# Antibody Fv mutations against a putative pterin-4-alpha-carbinolamine dehydratase

Target, putative pterin-4-alpha-carbinolamine dehydratase: MAYMLLDAEAVAREVAKLDGWGLGADGVSISKSFKFASFVEAFGFMAEVALVAEKLDHHPDWSNSYSRVDVTLTTHAKKQLTDRDFRLASAMDEAAARRS

Starting Fv, numbered sequentially along each chain: VH: QVQLVQSGGEVKKPGASVKVSCKASGYTFTKSIISWVRQAPGQGLEWMGWISPRYDKTNYEQKFQGRVTMTTDTSTGTAYMELRSLTSDDTAVYYCARVELFRPGTGFGYSMDVWGQGTTVTVSS VL: DIQLTQSPDSLAVSLGERATINCKSSQSVPPSNNKVNYFAWYQQKPGQPPKLLIYWISNRFSGVPDRFSGSGSGTDFTLTISSLQAEDVAVYYCQQRDLTKFTFGGGTKVDIK

The predicted pose of the binder on its target:
């Protein structure tokens, strides 16, 4: 599947559609922090997202500390943001919403 | 501990170029961008641009487009800023600064958390 | 482009009194929410490089004394020093990010009256 490369204006528009995701200072990543009620909910979120990431063949840079998950998305192969970053971001938001 | 150590001060004539180095230590060089900021005598801070060592990408302030080149050497963890076609208006202290991501609570932000000591560039005839 | 206007340009305050510095942005940055950092504050003492004081509008950087606080929203932001100390004599700069660009305010010089 070919990547959809995005210029700066398209990136700004896509970020504006998301809730709580911010554009990296370098313009080539997006980041969000998720907070859950418990470690089990944070881990369950990560487990659900991992399945989606594997199906999309697109994996986050992320870390977990107790009930918090910090995420950064970028397309390393293209050294910029692509449509896959935003698709995974949307899936993460949906998974988090199911645990609110 | 995170440090940025800059090259020494320079005196240049109008029309010359200057290349300032910024040696980073105490962190993974490729994980953060380096910003360059200058300060003319008695004046405020002026952002010049940044370089991302990870993807070798730059973003220059419009005022400096065409006159500035920012580079890195990832093997030594060093950033460079070259400013060409110098005039007396370029007399300033030049700083490098690391731009770091902060995540307070679920928030998200970037700030220049570590600064070099500054490099004085004097342009005089 | 965003322009930051600091006021006042200089301020003289007696030891132990409150110092208030304002920064106004030329336009509200329209974030998707309040979770994105709009403003930071830096302190520059004479002969030294700037140092980060406040990030994400109101969060103190590591080692910054409790007397420093930041606040604001929209286009209007404030740095407050609740009880001025001798070591607080410096120039203070606000800074905002606009996507991938950074902008500094003109600075506010704080002196002891």
């Amino acid at each position: 599947m070919a990547y959809m490369l995005l210029d700066a204006e398209a990136v700004a528009r896509e970020v504006a559609k998301l809730d709580g995701w911010g554009l990296g200072a370098d313009g080539v990543s997006i980041s969000k922090s998720f907070k859950f009620a418990s470690f089990v909910e944070a881990f369950g979120f990560m487990a659900e997202v991992a399945l989606v990431a594997e199906k999309l063949d697109h994996h986050p840079d992320w870390s977990n500390s107790y009930s918090r998950v910090d995420v950064t998305l970028t397309t390393h192969a293209k050294k910029q943001l692509t449509d896959r970053d935003f698709r995974l971001a949307s899936a993460m938001d949906e998974a988090a919403a199911r645990r609110s | 501990q995170v440090q940025l150590v800059q090259s020494g001060g320079e005196v240049k004539k109008p029309g010359a170029s200057v290349k300032v180095s910024c040696k980073a230590s105490g962190y993974t060089f490729t994980k953060s961008i380096i910003s360059w900021v200058r300060q003319a005598p008695g004046q405020g801070l002026e952002w010049m641009g940044w370089i991302s060592p990870r993807y070798d990408k730059t973003n220059y302030e419009q005022k400096f487009q065409g006159r500035v080149t920012m580079t890195t050497d990832t093997s030594t963890g060093t950033a460079y800023m070259e400013l060409r076609s110098l005039t007396s208006d370029d007399t300033a202290v030049y700083y490098c600064a690391r731009v770091e991501l902060f995540r307070p609570g679920t928030g998200f932000g970037y700030s220049m958390d570590v600064w070099g000591q500054g490099t004085t560039v004097t342009v005089s005839s | 482009d965003i322009q930051l206007t600091q006021s006042p340009d200089s301020l003289a305050v007696s030891l132990g009194e409150r110092a208030t510095i304002n920064c106004k942005s030329s336009q509200s940055v329209p974030p998707s929410n309040n979770k994105v950092n709009y403003f930071a504050w830096y302190q520059q003492k004479p002969g030294q490089p700037p140092k980060l004081l406040i990030y994400w509008i109101s969060n103190r950087f590591s080692g910054v004394p409790d007397r420093f606080s930041g606040s604001g929203s929209g286009t209007d932001f404030t740095l407050t020093i609740s009880s001025l100390q001798a070591e607080d004599v410096a120039v203070y700069y606000c800074q905002q990010r606009d996507l991938t660009k950074f902008t500094f305010g003109g600075g506010t010089k704080v002196d002891i009256k």

All structures and changes in binding described here were computed, not measured.

## Design 1: heavy p.Tyr55Leu, p.Arg103Leu and p.Tyr110Leu; light p.Thr100Lys

This design scored below the starting Fv and could not be placed reliably on the target. Heavy Arg103 in CDR-H3 had hydrogen-bonded to the target's strands at Lys32, Ser33, Val71 and Thr72, which a leucine side chain cannot do. Heavy Tyr55 had bonded to target His76, heavy Tyr110 had rested on target Gly24 and Ala25, and light Thr100 had grazed the same loop. Lost polar contacts were a plausible cause, but no mutation could be singled out.

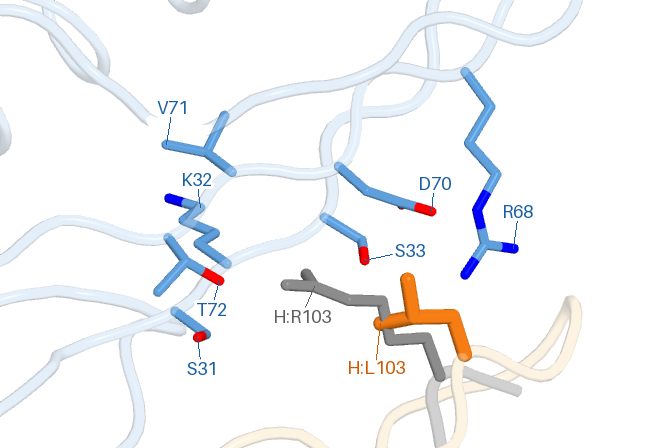
Heavy p.Arg103Leu, overlaid on the earlier pose near target Ser33, Arg68, Asp70 and Thr72, with the old side chain gray, the new one orange and target residues blue. The close-ups each come from a single predicted structure, whose polar contacts are dashed; the text follows the consensus of the predictions, so the two can differ.

## Design 2: heavy p.Ile33Tyr, p.Lys57Gln and p.Tyr110Ser; light p.Arg97Ile

The combination gave a predicted loss against the starting Fv, with no dependable binding mode. All four positions had faced one target loop: heavy Ile33 at Ala25 and Asp26, heavy Lys57 at Val28, heavy Tyr110 at Gly24 and Ala25, and light Arg97 at the backbone of Leu23 and Gly24. Isoleucine could not replace the arginine's hydrogen bonds, and tyrosine may have crowded the loop, although neither effect was isolated.

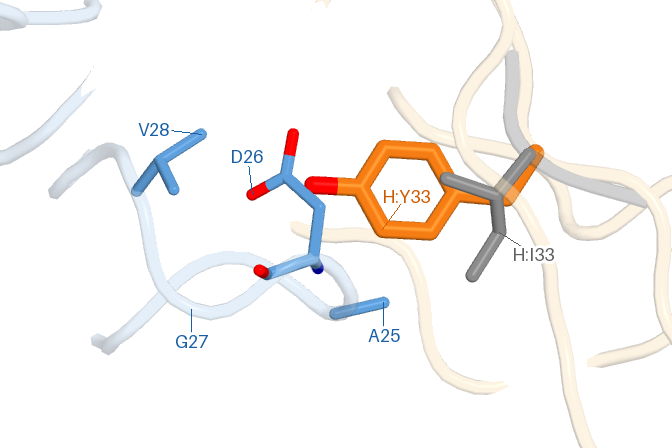
Heavy p.Ile33Tyr, overlaid on the earlier pose beside target Ala25, Asp26 and Val28.

## Design 3: heavy p.Tyr55His

Histidine here was expected to make a weaker binder than the starting Fv. The CDR-H2 tyrosine had lain against target Val28 and Lys79 while hydrogen-bonding to His76. The mutant's position was uncertain, but a smaller, more polar ring would probably cover the valine and the lysine's aliphatic stem less well.

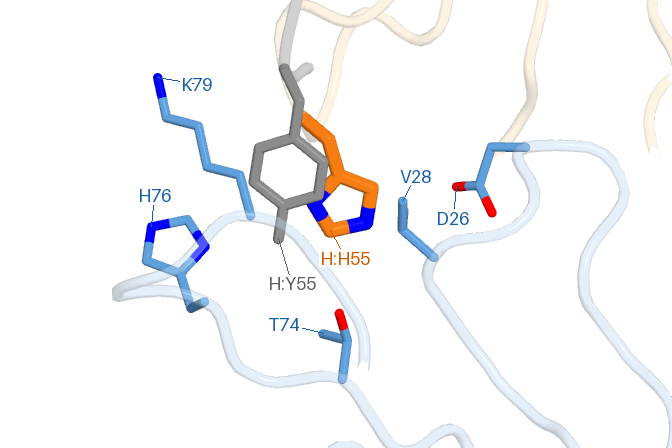
Heavy p.Tyr55His with target Val28, His76 and Lys79.

## Design 4: light p.Phe102His

This mutation scored about level with the starting Fv and was not retained. The CDR-L3 phenylalanine had only brushed target Ala25, and histidine made no consistent contact. Elsewhere, heavy Arg103 lost its bond to the target Val71 backbone. Neither interaction appeared to contribute much at this stage.

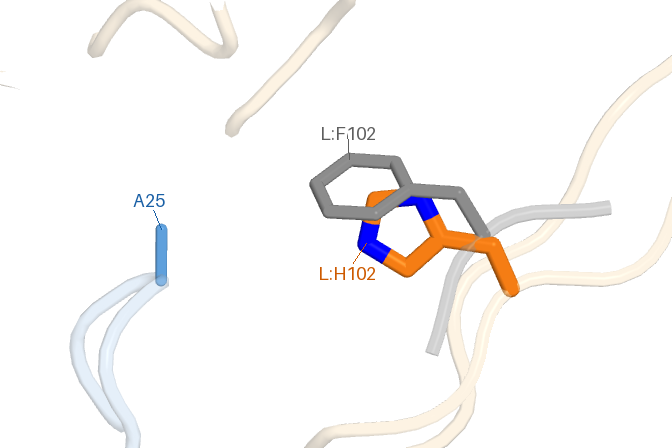
Light p.Phe102His beside target Ala25.

## Design 5: light p.Thr100Asn

A predicted loss followed, so the starting Fv remained the running best. The CDR-L3 threonine had skimmed the target loop from Leu23 to Gly27, whereas the asparagine variant had no trustworthy pose. Such faint contacts did not explain the result, although threonine's compact, branched shape may have suited the space.

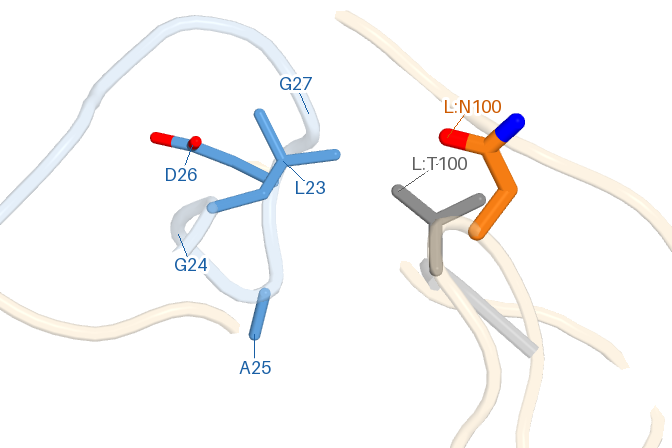
Light p.Thr100Asn along the target loop from Leu23 to Gly27.

## Design 6: heavy p.Gly105Asp and p.Phe108Gly; light p.Leu99Asn and p.Thr100Ser

These mutations together scored below the starting Fv and left the complex poorly defined. Heavy Phe108 had covered target Gly22 and Ser31, and light Leu99 had met target Leu23, so their replacement removed hydrophobic surface from both chains. Heavy Gly105 had bonded through its backbone to target Arg68, and aspartate may have restricted that conformation. Light Thr100 also lost its methyl group. The individual effects could not be separated.

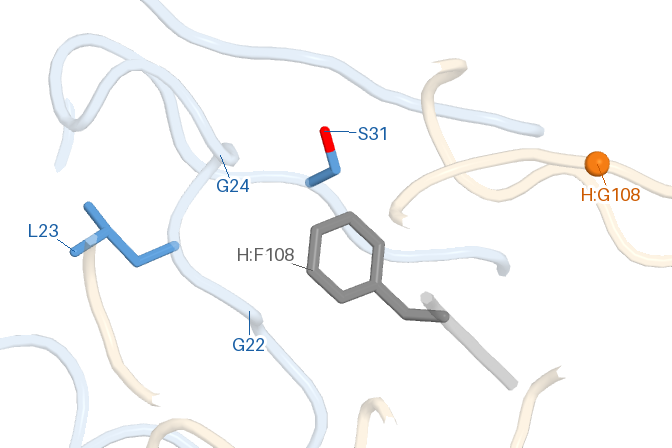
Heavy p.Phe108Gly, overlaid on the earlier pose near target Gly22 and Ser31.

## Design 7: heavy p.Ile33Phe, p.Ser52Met, p.Arg54Glu and p.Tyr110Met

The resulting Fv was expected to be a weaker binder than the starting one, and its placement was unresolved. Heavy Ile33 had contacted target Ala25 and Asp26, with heavy Ser52 just reaching Asp26, and both became bulkier. Heavy Arg54 had lain near target Asp61 and His76, where glutamate risked repulsion from the aspartate. Heavy Tyr110 gave up its ring over target Gly24 and Ala25. Crowding or charge could have been responsible.

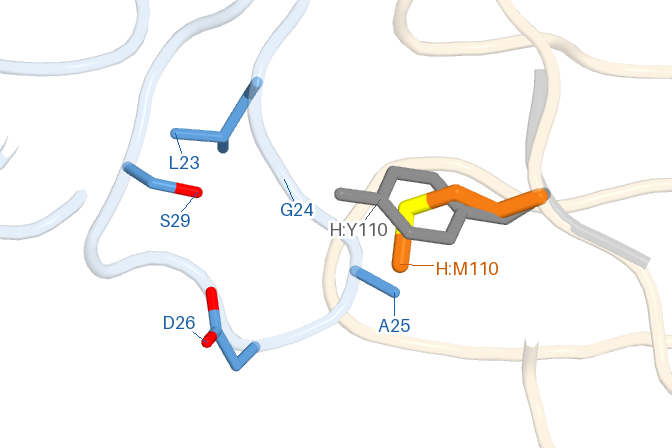
Heavy p.Tyr110Met, overlaid on the earlier pose beside target Gly24 and Ala25.

## Design 8: light p.Val36Asn

This mutation produced a predicted gain over the starting Fv and became the running best. Valine in CDR-L1 had simply leaned on target Gly22. Asparagine kept that contact and added hydrogen bonds to the backbone of target Trp21 and Leu23, while light Lys35 settled against target Gly20. An amide suits the exposed peptide groups of a glycine-rich loop, which probably accounted for the gain. It came even though heavy Arg103 lost its backbone-mediated bonds with target Lys32, Arg68 and Val71.

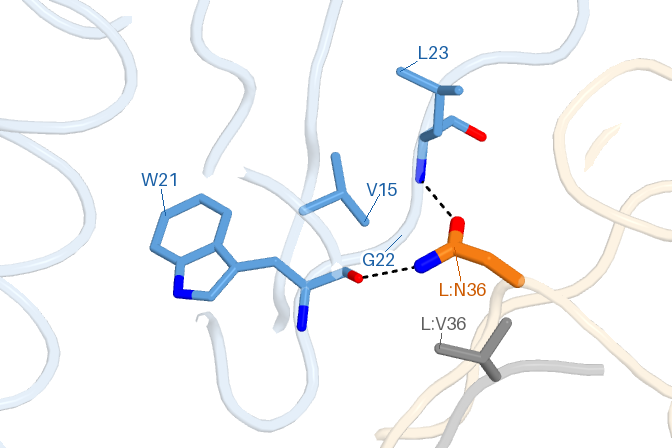
Light p.Val36Asn with target Trp21, Gly22 and Leu23, the old binder overlaid on the new pose.

## Design 9: light p.Thr100Asp

Aspartate scored far below the running best, design 8, and yielded no credible pose. In that design, light Thr100 sat against target Ala25 and Asp26, so the mutation would have put a carboxylate beside another. Repulsion may have deepened the loss, but neutral asparagine had also been unfavorable, suggesting that shape mattered too.

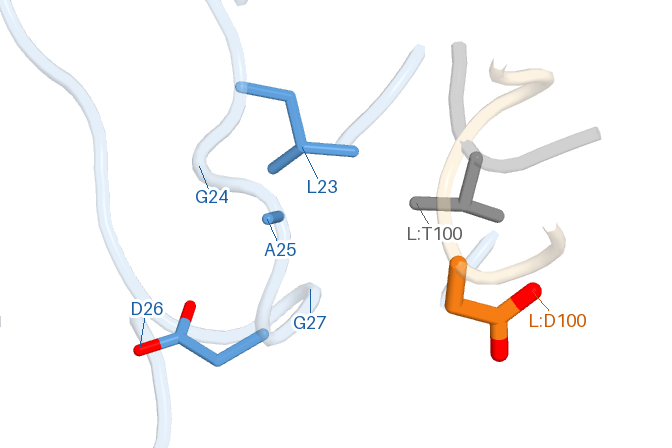
Light p.Thr100Asp near target Ala25 and Asp26.

## Design 10: heavy p.Tyr55Arg, p.Gly105Ala and p.Tyr110Trp; light p.Asn36Val

A large predicted loss relative to design 8 resulted, and no settled complex emerged. Restoring light Val36 removed the amide that had bonded to the target loop. Heavy Arg55 put a positive charge where tyrosine had met target Val28 and Lys79. Heavy Ala105 may have strained the backbone that bonded to target Arg68, and heavy Trp110 added bulk at target Gly24 and Ala25. Any of these could have contributed.

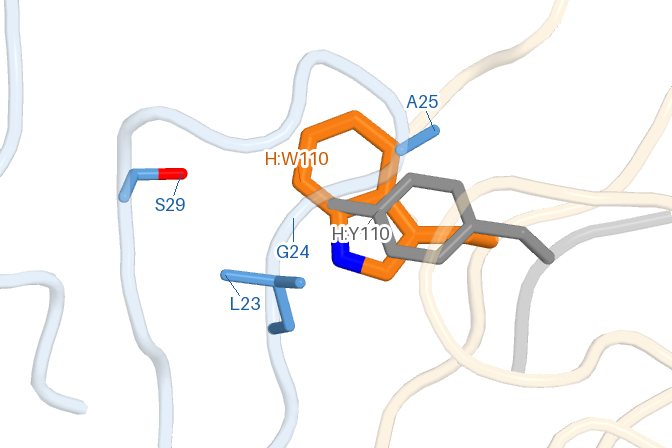
Heavy p.Tyr110Trp near target Leu23, Gly24, Ala25 and Ser29.

## Design 11: heavy p.Tyr110Trp

Alone, this mutation was expected to give a weaker binder than design 8. Tryptophan covered target Gly24 and Ala25 just as tyrosine had. Heavy Arg103 regained a backbone bond to target Arg68 and heavy Thr106 met target Lys35, but light Asn36 no longer rested on target Gly22. The larger ring may have nudged the loop away from the light chain. This loss was smaller than that of design 10, implicating that design's other mutations as well.

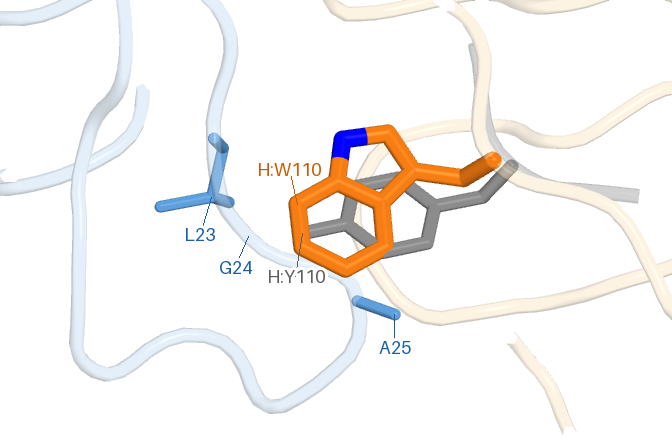
Heavy p.Tyr110Trp with target Leu23, Gly24 and Ala25.

## Design 12: heavy p.Tyr55Phe and p.Arg103Pro; light p.Asn36Ile and p.Leu99Phe

This set scored below design 8, and the Fv shifted on the target. Heavy Phe55 kept target Val28 and Lys79 and also touched His76. Light Ile36 traded backbone hydrogen bonds for packing against target Val15 and Leu23, while light Phe99 retained target Leu23 but exchanged Ala12 for Ala8 and Val11. Heavy Pro103 lost the arginine's bond to target Ser33, along with its unfavorable proximity to Arg68, and heavy Gly105 released target Arg68. The added hydrophobic contact apparently did not compensate for the lost hydrogen bonds.

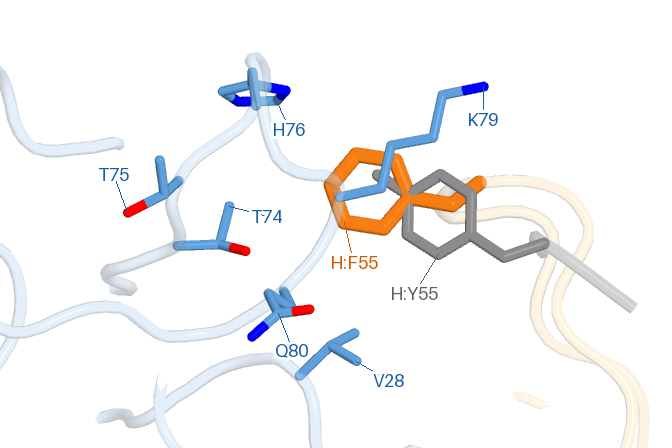
Heavy p.Tyr55Phe with target Val28, His76 and Lys79.

## Design 13: heavy p.Tyr55Trp, p.Gly105Asn and p.Phe108Leu; light p.Arg97Asn

The Fv was expected to be a much weaker binder than design 8, with no reliable orientation. Light Asn97 was probably too short to reproduce the arginine's bond to the target Leu23 backbone. The heavy mutations enlarged the ring against target Val28 and Lys79, replaced the flexible glycine by target Arg68, and removed the ring over target Gly22 and Ser31. Their separate costs remained unknown.

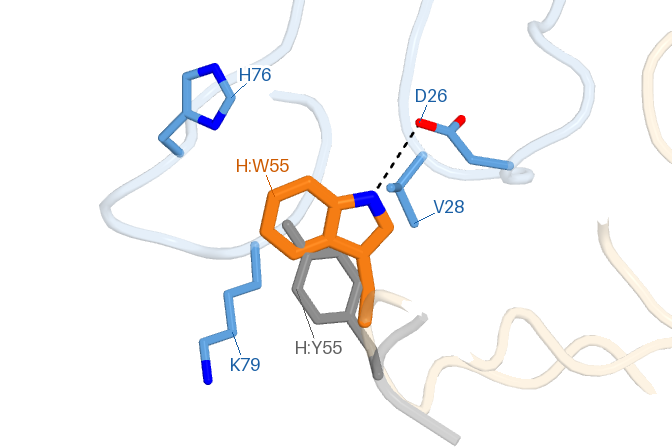
Heavy p.Tyr55Trp near target Asp26, Val28, His76 and Lys79.

## Design 14: heavy p.Glu100Asn, p.Leu101Lys and p.Thr106Ser; light p.Pro30Ser

Together these gave a predicted gain over design 8, and all four entered the running best. Heavy Lys101 hydrogen-bonded to target Ser31, where leucine had made no lasting contact. Heavy Ser106 formed a backbone-to-backbone bond with target Ser33, which threonine had only grazed. Heavy position 100 and light position 30 had no stable target contact before or after.

Elsewhere, heavy Arg54 bonded to target His76, heavy Ile33 met target Asp26, and heavy Phe108 left target Gly22 and gained Lys32. Heavy Arg103 and Gly105 lost their bonds to target Ser33 and Arg68, respectively. CDR-H3 seemed to have resettled along the strand, but no single mutation could be credited.

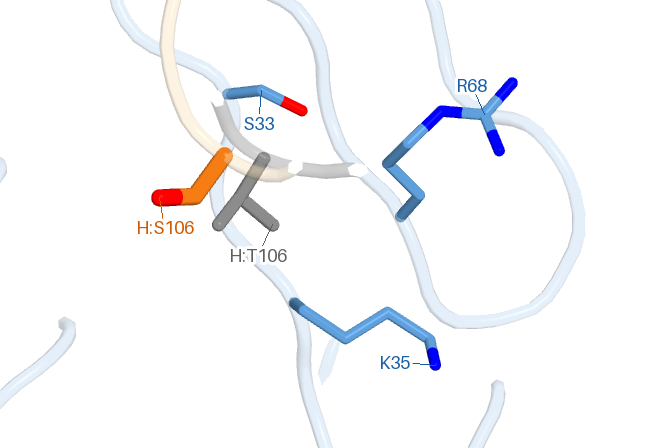
Heavy p.Thr106Ser with target Ser33, Lys35 and Arg68.

## Design 15: heavy p.Tyr110Ser

Serine scored above design 14 and was retained. It gave up the tyrosine's packing on target Gly24 and Ala25 and made no persistent contact itself. Instead, heavy Trp50 reached target Ala25, and heavy Pro104 settled on target Ser31 and Asp70. Heavy Ser52 lost its packing on target Asp26, and heavy Lys101 and Phe108 withdrew from target Ser31. Removing the ring may have let neighboring residues seat better, consistent with the loss seen with tryptophan. The same mutation had appeared in design 2, where its partners or the different background presumably masked any benefit.

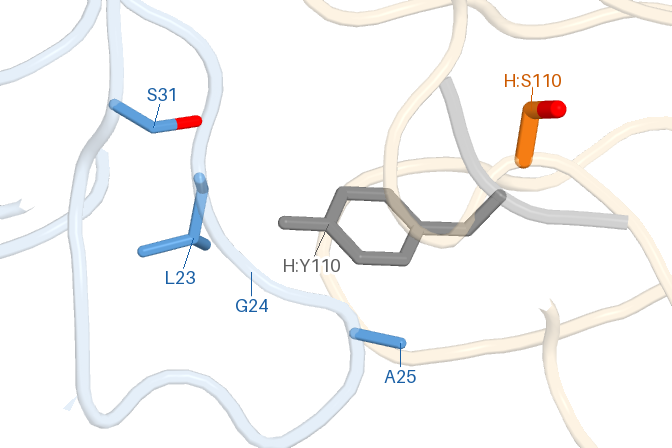
Heavy p.Tyr110Ser near target Gly24, Ala25 and Ser31.

## Final design

Design 15 was the overall best, scoring far above the starting Fv with a confidently modelled interface. It carried heavy p.Glu100Asn, p.Leu101Lys, p.Thr106Ser and p.Tyr110Ser, with light p.Pro30Ser and p.Val36Asn.

Final Fv: VH: QVQLVQSGGEVKKPGASVKVSCKASGYTFTKSIISWVRQAPGQGLEWMGWISPRYDKTNYEQKFQGRVTMTTDTSTGTAYMELRSLTSDDTAVYYCARVNKFRPGSGFGSSMDVWGQGTTVTVSS VL: DIQLTQSPDSLAVSLGERATINCKSSQSVSPSNNKNNYFAWYQQKPGQPPKLLIYWISNRFSGVPDRFSGSGSGTDFTLTISSLQAEDVAVYYCQQRDLTKFTFGGGTKVDIK

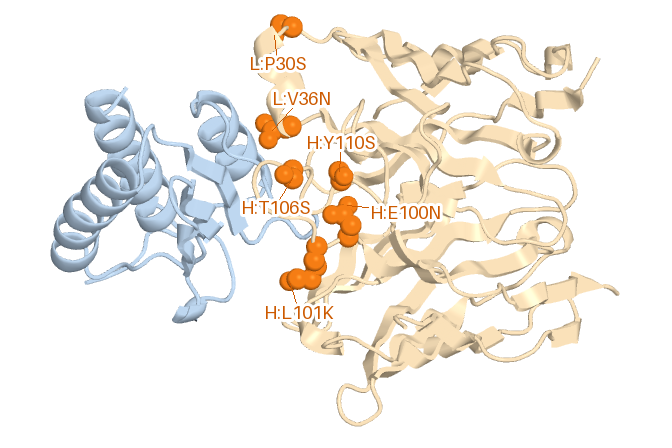
The final complex, with the target pale blue, the binder pale orange and side chains differing from the start as orange spheres.

## What the predictions favored

The final interface centered on the target loop from Leu23 to Val28. Heavy Ile33 and Trp50 and light Thr100 enclosed target Ala25 and Asp26, with light Phe102 also on Ala25. Hydrogen-bond donors suited this loop: heavy Ser52 bonded to target Asp26, heavy Lys57 to its backbone, and light Arg97 to the target Leu23 backbone. On the flanks, hydrophobic light Leu99 covered target Ala12 and Leu23, and aromatic heavy Tyr55 covered target Val28 and Lys79. On the strands, heavy Pro104 packed against target Ser31, Lys32 and Asp70, and heavy Arg103 formed a salt bridge with Asp70 despite the like charge of nearby target Arg68.

The predictions favored a small residue at heavy position 110 and an amide at light position 36, although the latter's hydrogen bonds were not evident in the final model. They also favored the CDR-H3 and CDR-L1 mutations of design 14 as a group. They disfavored tryptophan at heavy 110, histidine at heavy 55, and asparagine or especially aspartate at light 100. Replacing heavy Ile33, heavy Arg103, light Arg97 or light Leu99 always accompanied a predicted loss, but only in combinations, so the case for preserving each was less certain.